A phenylalanine juts from a helix of large ribosomal subunit protein uL29, with a second phenylalanine one turn away and many lysines and arginines nearby. This surface is the target of a 91-residue, three-helix minibinder. All structures and shifts in binding described here come from computation, not measurement.

Target sequence: MKANEIRDLTTAEIEQKVKSLKEELFNLRFQLATGQLENTARIREVRKAIARMKTVIREREIAANK

Starting binder: SEDEEDFTPEERRWMREASKIQDEGQKELKALLKELRKAPPGSKEAKKIEKEILKFIKRDFKEASAVYDPNPEEAADEIVKVAEKNLKALR

In silico complex, binder last:
């Protein structure tokens, strides 16, 4: 998901997506540990998505405290 | 992906630190799950190993989340619930 697409979401929507992505990240790690996951690229993509979403939330938090 | 270059230095540091913690923990998770597979399902041994897996997952996820998440304890508690589901499904 690109950064401009994330900025179109409300903070509540972003927080829900972060929760879902963290759950997906764990499920992928679990699948990797059990030998069920062949392609680890999604783990990297999920980590990237979480980082971008947390950045947007942080930016809005800073703006609200001004 | 072409967007990888758009991360801030802080985001890259967060990703690197969290990835290091999780990659180190991945080896232990794999080892614990391998031990669980050896134990008879529903046995006393299996239940003991399941408890160790949940304890490890909480610690691992809390440590990785603490790098950037202001509420790492809450994040870890939610993931323990997901882990319980995965362990149940594994059986």
């Amino acid at each position: 998901m690109k950064a401009n697409e994330i900025r179109d979401l409300t903070t509540a929507e972003i927080e829900q997506k972060v929760k879902s992505l963290k759950e997906e990240l764990f499920n992928l790690r679990f699948q990797l540990a059990t030998g069920q996951l062949e392609n680890t690229a999604r783990i990297r993509e999920v980590r990237k998505a979480i980082a971008r979403m947390k950045t947007v939330i942080r930016e809005r938090e800073i703006a609200a405290n001004k | 992906s072409e967007d990888e270059e758009d991360f801030t230095p802080e985001e890259r540091r967060w990703m690197r630190e969290a990835s290091k913690i999780q990659d180190e923990g991945q080896k232990e998770l794999k080892a614990l799950l391998k031990e669980l597979r050896k134990a008879p399902p529903g046995s006393k041994e299996a239940k003991k190993i399941e408890k160790e897996i949940l304890k490890f997952i909480k610690r691992d996820f809390k440590e990785a989340s603490a790098v950037y998440d202001p509420n790492p304890e809450e994040a870890a508690d939610e993931i323990v619930k997901v882990a319980e589901k995965n362990l149940k499904a594994l059986r």

Binder helix 1 runs past the target's Arg47, Arg29 and Ala33, while helix 3 covers the two phenylalanines, Phe26 and Phe30. Each trial changes the parent, meaning the best binder so far, and is compared with it.

Trial 1 pairs L29D with F61Q. Binder Leu29 rests on target Ala33, and Phe61, in helix 2, grazes target Lys22 and Arg29. Predicted affinity is lower, and no reliable pose emerges. A charge at the nonpolar Ala33 contact may be costly, though the two effects cannot be separated.

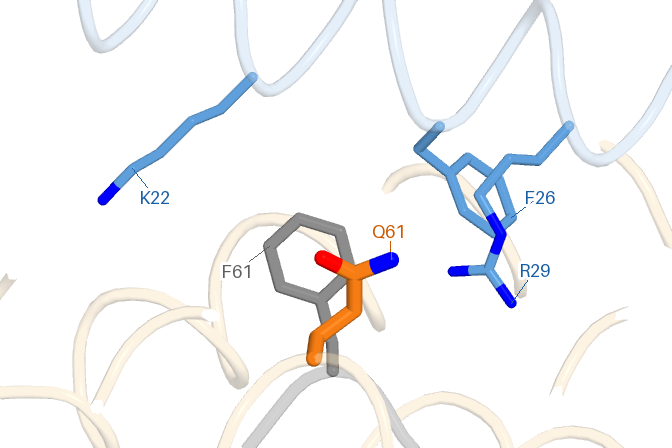
F61Q near target Lys22, Phe26 and Arg29, with the old side chain gray, the new one orange and target residues blue. In every panel, a dashed line is a polar contact in that particular model; some don't hold up in repeat predictions, and the text doesn't count them.

Trial 2 makes Q22E and D23G in helix 1, where Gln22 touches target Arg29 and Arg47, and Asp23 forms a salt bridge with the latter. Predicted binding is about the same. Gly23 loses the bridge, but Glu22 forms its own with Arg47, plausibly compensating.

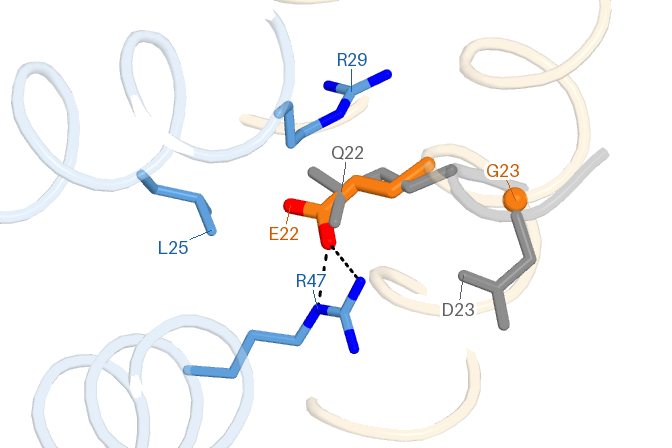
Q22E and D23G with target Leu25, Arg29 and Arg47.

In trial 3, I79R replaces a helix 3 isoleucine lying against target Lys22, Glu23 and Phe26. The variant is predicted to bind worse and cannot be placed with confidence. Arginine probably spoils nonpolar packing while bringing positive charge close to the lysine.

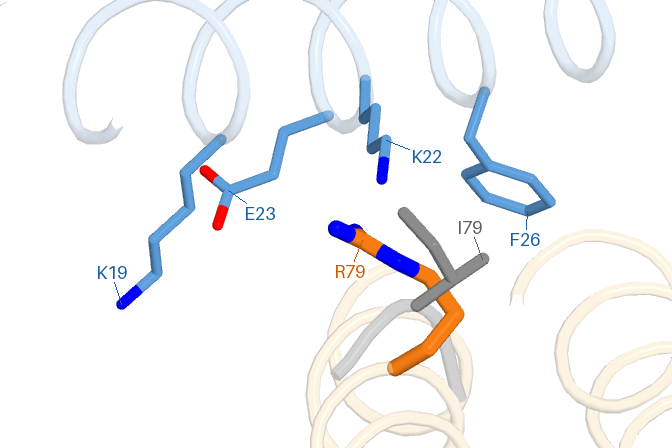
I79R, overlaid on the parent's pose, with target Lys22, Glu23 and Phe26.

Trial 4, Y68F, removes the hydroxyl from a helix 2 tyrosine that leans on target Lys54. Predicted affinity holds steady. Phe68 keeps the packing and adds a backbone hydrogen bond, while binder Asp69 loses its bridge to that lysine. The hydroxyl appears dispensable.

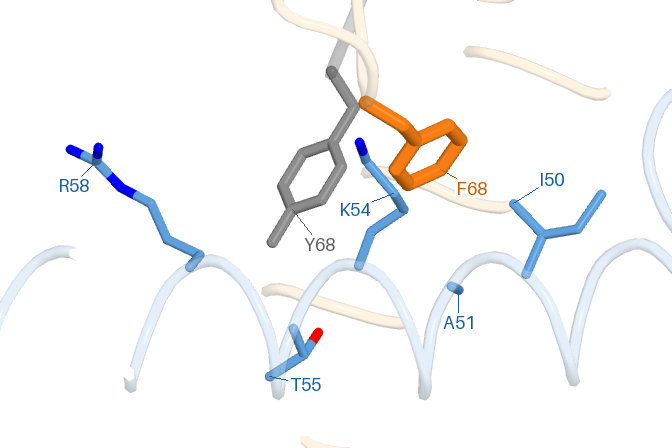
Y68F beside target Ile50, Ala51 and Lys54.

Trial 5, D3E, lengthens a loop aspartate that is salt-bridged to target Arg52. Little difference in binding is predicted. Glu3 only brushes the arginine, suggesting that this bridge contributes little.

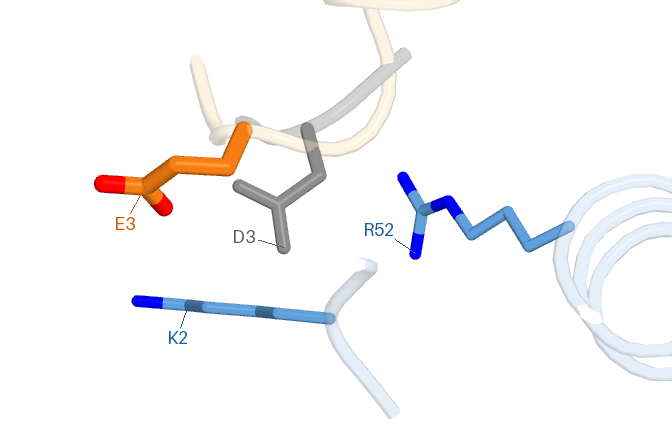
D3E with target Lys2 and Arg52.

Trial 6 combines M15F and A83G. Met15 in helix 1 touches target Lys48 and Ala51, and Ala83 in helix 3 meets target Phe26. The predicted gain is large, and both changes enter the parent. Phe15 lies against target Arg44, Arg47 and Lys48, binder Ser19 gains packing with Arg47, and Gly83 hardly reaches Phe26. An aromatic face suits long, positively charged side chains, and glycine may give Phe26 room, but neither change can take sole credit.

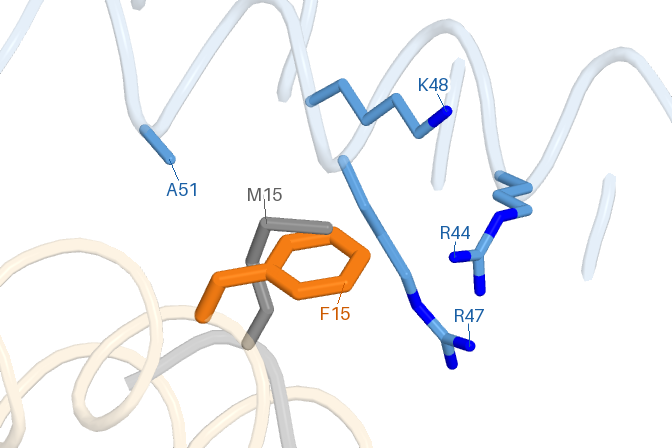
M15F among target Arg44, Arg47, Lys48 and Ala51.

Trial 7 introduces Q26W and D69W. Binder Gln26 hydrogen-bonds to the backbone and side chain of target Arg29 and touches target Leu32, while the loop residue Asp69 pairs with target Lys22. Predicted affinity is far lower, with no dependable pose. Tryptophan probably cannot reproduce these polar links, and its bulk may crowd either site.

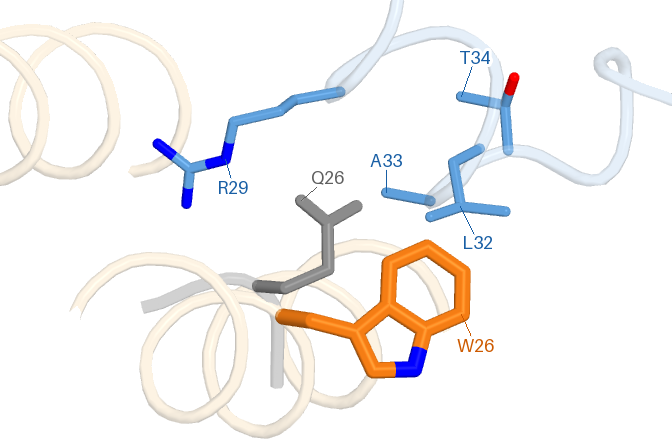
Q26W with target Arg29, Leu32 and Ala33.

Trial 8, E11D, shortens a helix 1 glutamate that packs against and hydrogen-bonds to target Thr55, near the like charge of target Glu59. This is predicted to weaken binding. Asp11 keeps both interactions with Thr55, so the contacts do not explain the loss.

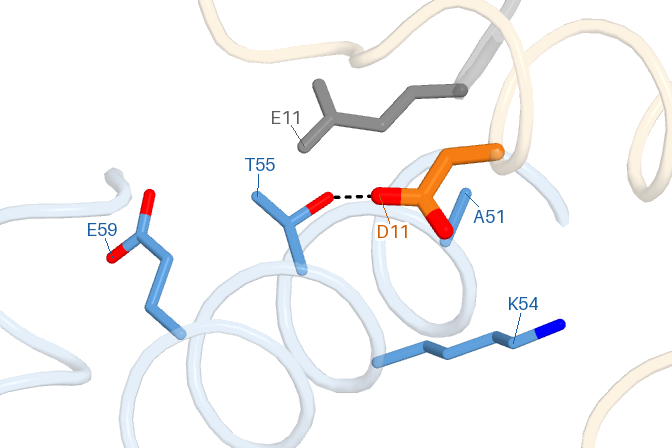
E11D near target Thr55 and Glu59.

In trial 9, F61E replaces a helix 2 ring that now rests against target Lys22. The variant is predicted to bind better and becomes the parent. Glu61 only skims the lysine in this model, but binder Ser65 gains a hydrogen bond to it, and binder Glu11 is no longer close to target Glu59. An acid probably suits this positive neighborhood. Since the ring is expendable here, L29D looks the likelier source of the loss in trial 1.

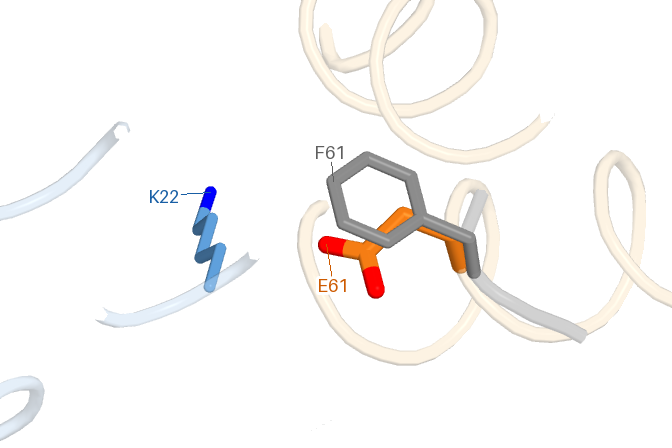
F61E beside target Lys22.

Trial 10, W14I, exchanges a helix 1 tryptophan that lies against target Arg58. Predicted affinity is higher, and the change is carried forward. Ile14 settles on target Ala51, and binder Glu10 gains contact with target Thr55. A compact nonpolar side chain may fit this helix surface better than a broad ring.

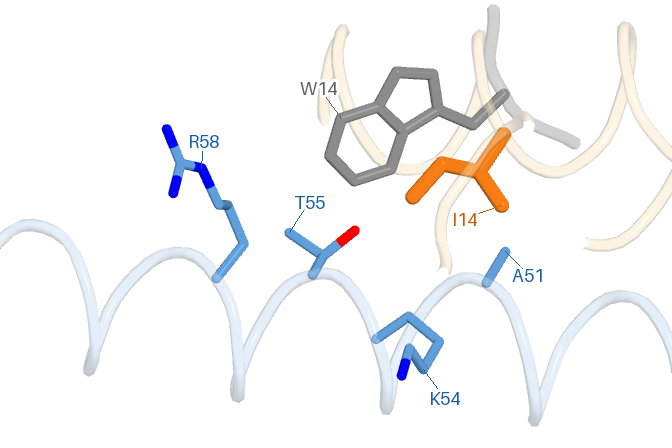
W14I with target Ala51, Thr55 and Arg58.

Trial 11 makes L90R at the end of helix 3, where leucine touches target Phe30. Predicted binding is essentially unchanged. Arg90 finds no lasting contact, so the leucine's packing is probably peripheral.

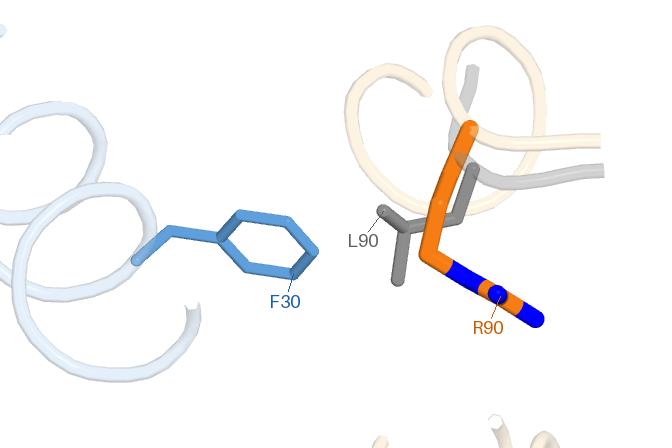
L90R beside target Phe30.

Trial 12, K30T, alters a helix 1 lysine resting on target Ala33. Neither a gain nor a loss is predicted. Threonine makes the same contact, which apparently needs neither length nor charge.

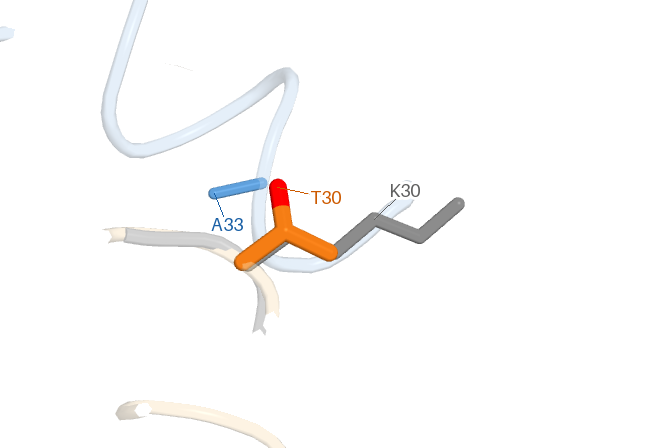
K30T beside target Ala33.

In trial 13, G83V enlarges the binder glycine that just reaches target Phe26. The change is predicted to destabilize the complex. Val83 touches both target phenylalanines, but binder Gln26 loses its packing against target Arg29, and binder Asp69 its bridge to target Lys22. The branched side chain may wedge the binder into a poorer position, so extra local contact need not help.

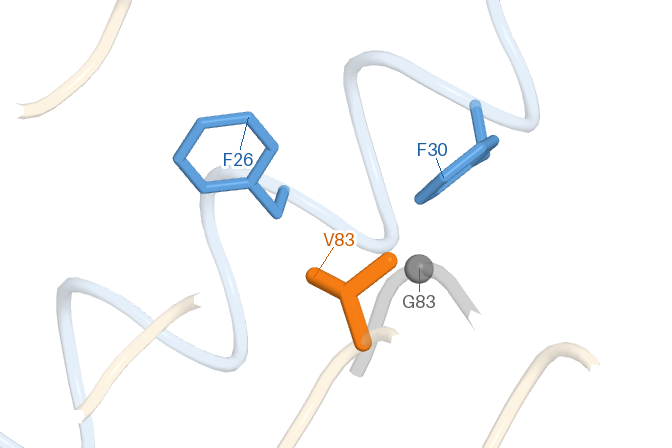
G83V with target Phe26 and Phe30.

Trial 14 joins L33E in helix 1 with L90I in helix 3, replacing two leucines that touch target Phe30. A large predicted loss follows. Glu33 shifts to target Ala33, Ile90 makes no stable contact, and the salt bridge that binder Glu61 forms with target Lys22 in the parent disappears. Given that position 90 tolerates arginine, trading Leu33 for a charge beside the ring is the likelier cause, although it is not tested alone.

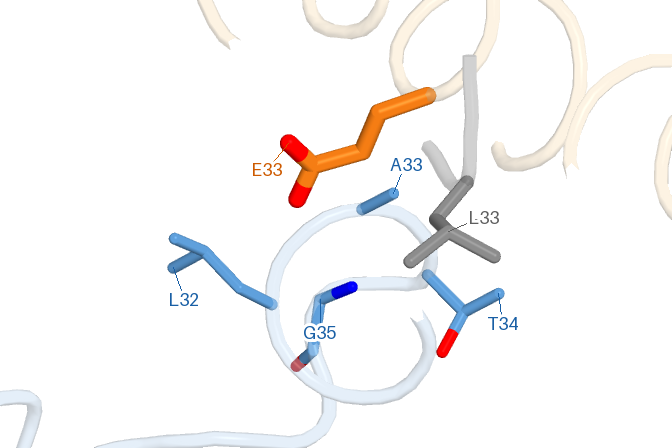
L33E, with the parent overlaid on the new pose, near target Leu32, Ala33 and Thr34.

Trial 15, F7D, replaces a loop phenylalanine lying across target Lys48 and Arg52. Predicted affinity stays level. Asp7 scarcely meets Arg52, but binder Glu11 gains a salt bridge to it and binder Tyr68 a hydrogen bond to target Lys22, perhaps offsetting the lost packing.

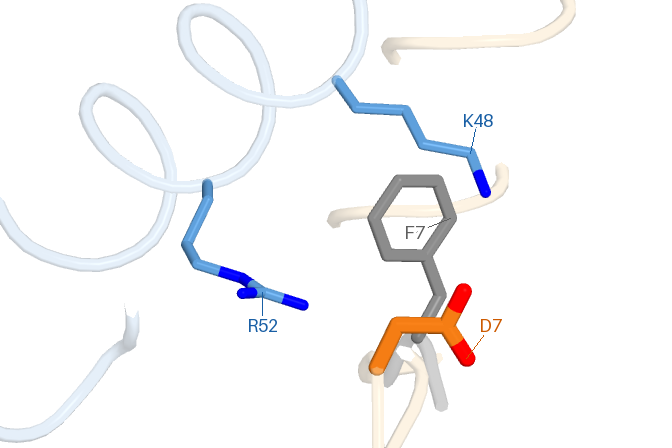
F7D with target Lys48 and Arg52.

Trial 16 shortens two acids with E4D and E11D. The loop residue Glu4 pairs with target Arg44, and Glu11 now rests on target Arg52 and Thr55. The variant is predicted to bind about as well as the parent. Asp4 loses its bridge, while Asp11 hydrogen-bonds to Thr55 and touches target Ala51 and Arg52. The contrast with trial 8 suggests that the effect of E11D depends on the surrounding residues.

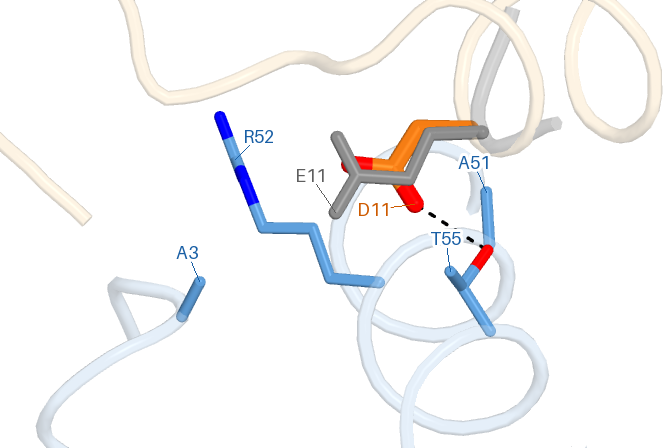
E11D with target Ala51, Arg52 and Thr55.

Trial 17 combines Y68W and V82Y. Binder Tyr68 sits against target Ile50 and Lys54, and Val82 in helix 3 against target Glu23 and Phe26. Together the changes are predicted to weaken binding greatly. Both new residues keep those partners, and Tyr82 adds a hydrogen bond to Glu23, although binder Glu10 leaves target Thr55. Crowding is possible, but the contacts do not account for so large a loss.

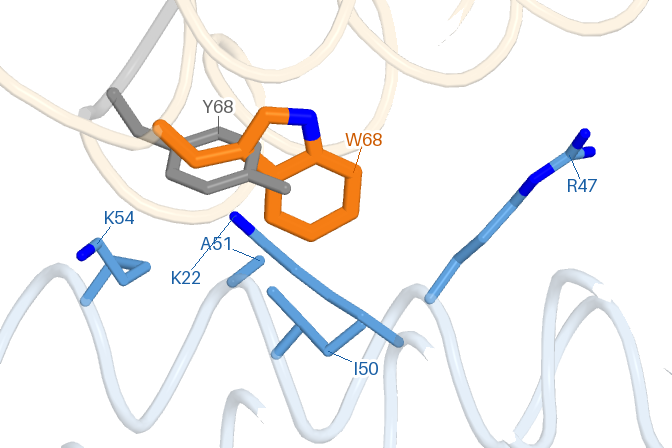
Y68W near target Ile50, Ala51 and Lys54.

The best design overall is that of trial 10, carrying W14I, M15F, F61E and A83G. It has a confidently modelled interface and is predicted to bind far better than the start.

Final binder: SEDEEDFTPEERRIFREASKIQDEGQKELKALLKELRKAPPGSKEAKKIEKEILKFIKRDEKEASAVYDPNPEEAADEIVKVGEKNLKALR

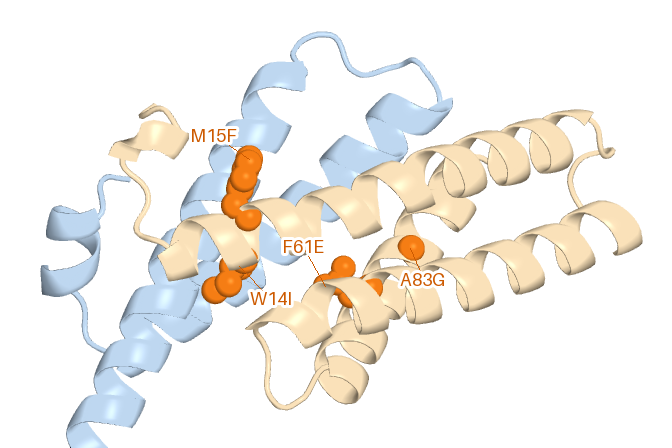
The final complex, with the target pale blue, the binder pale orange and side chains that differ from the start as orange spheres.

For this target, the predictions favor nonpolar cover for Phe26 and Phe30, supplied by binder Leu33, Ile57, Ile79, Val82 and Leu87, with a very small residue at position 83. Along binder helix 1, they favor compact Ile14 against target Ala51 and, at least alongside Gly83, aromatic Phe15 against target Arg44, Arg47 and Lys48. The preferred design also offers polar partners to the target's positive charges: Gln22, Gln26 and Asp60 for target Arg29, an acid at 22 or 23 for target Arg47, and Glu61, Ser65 and Asp69 for target Lys22.

Binder positions 3, 7, 30 and 90 appear tolerant. The predictions argue against arginine at 79 and valine at 83 and, less certainly because the changes come in pairs, against acids at 29 and 33 or bulkier aromatics at 26, 68, 69 and 82.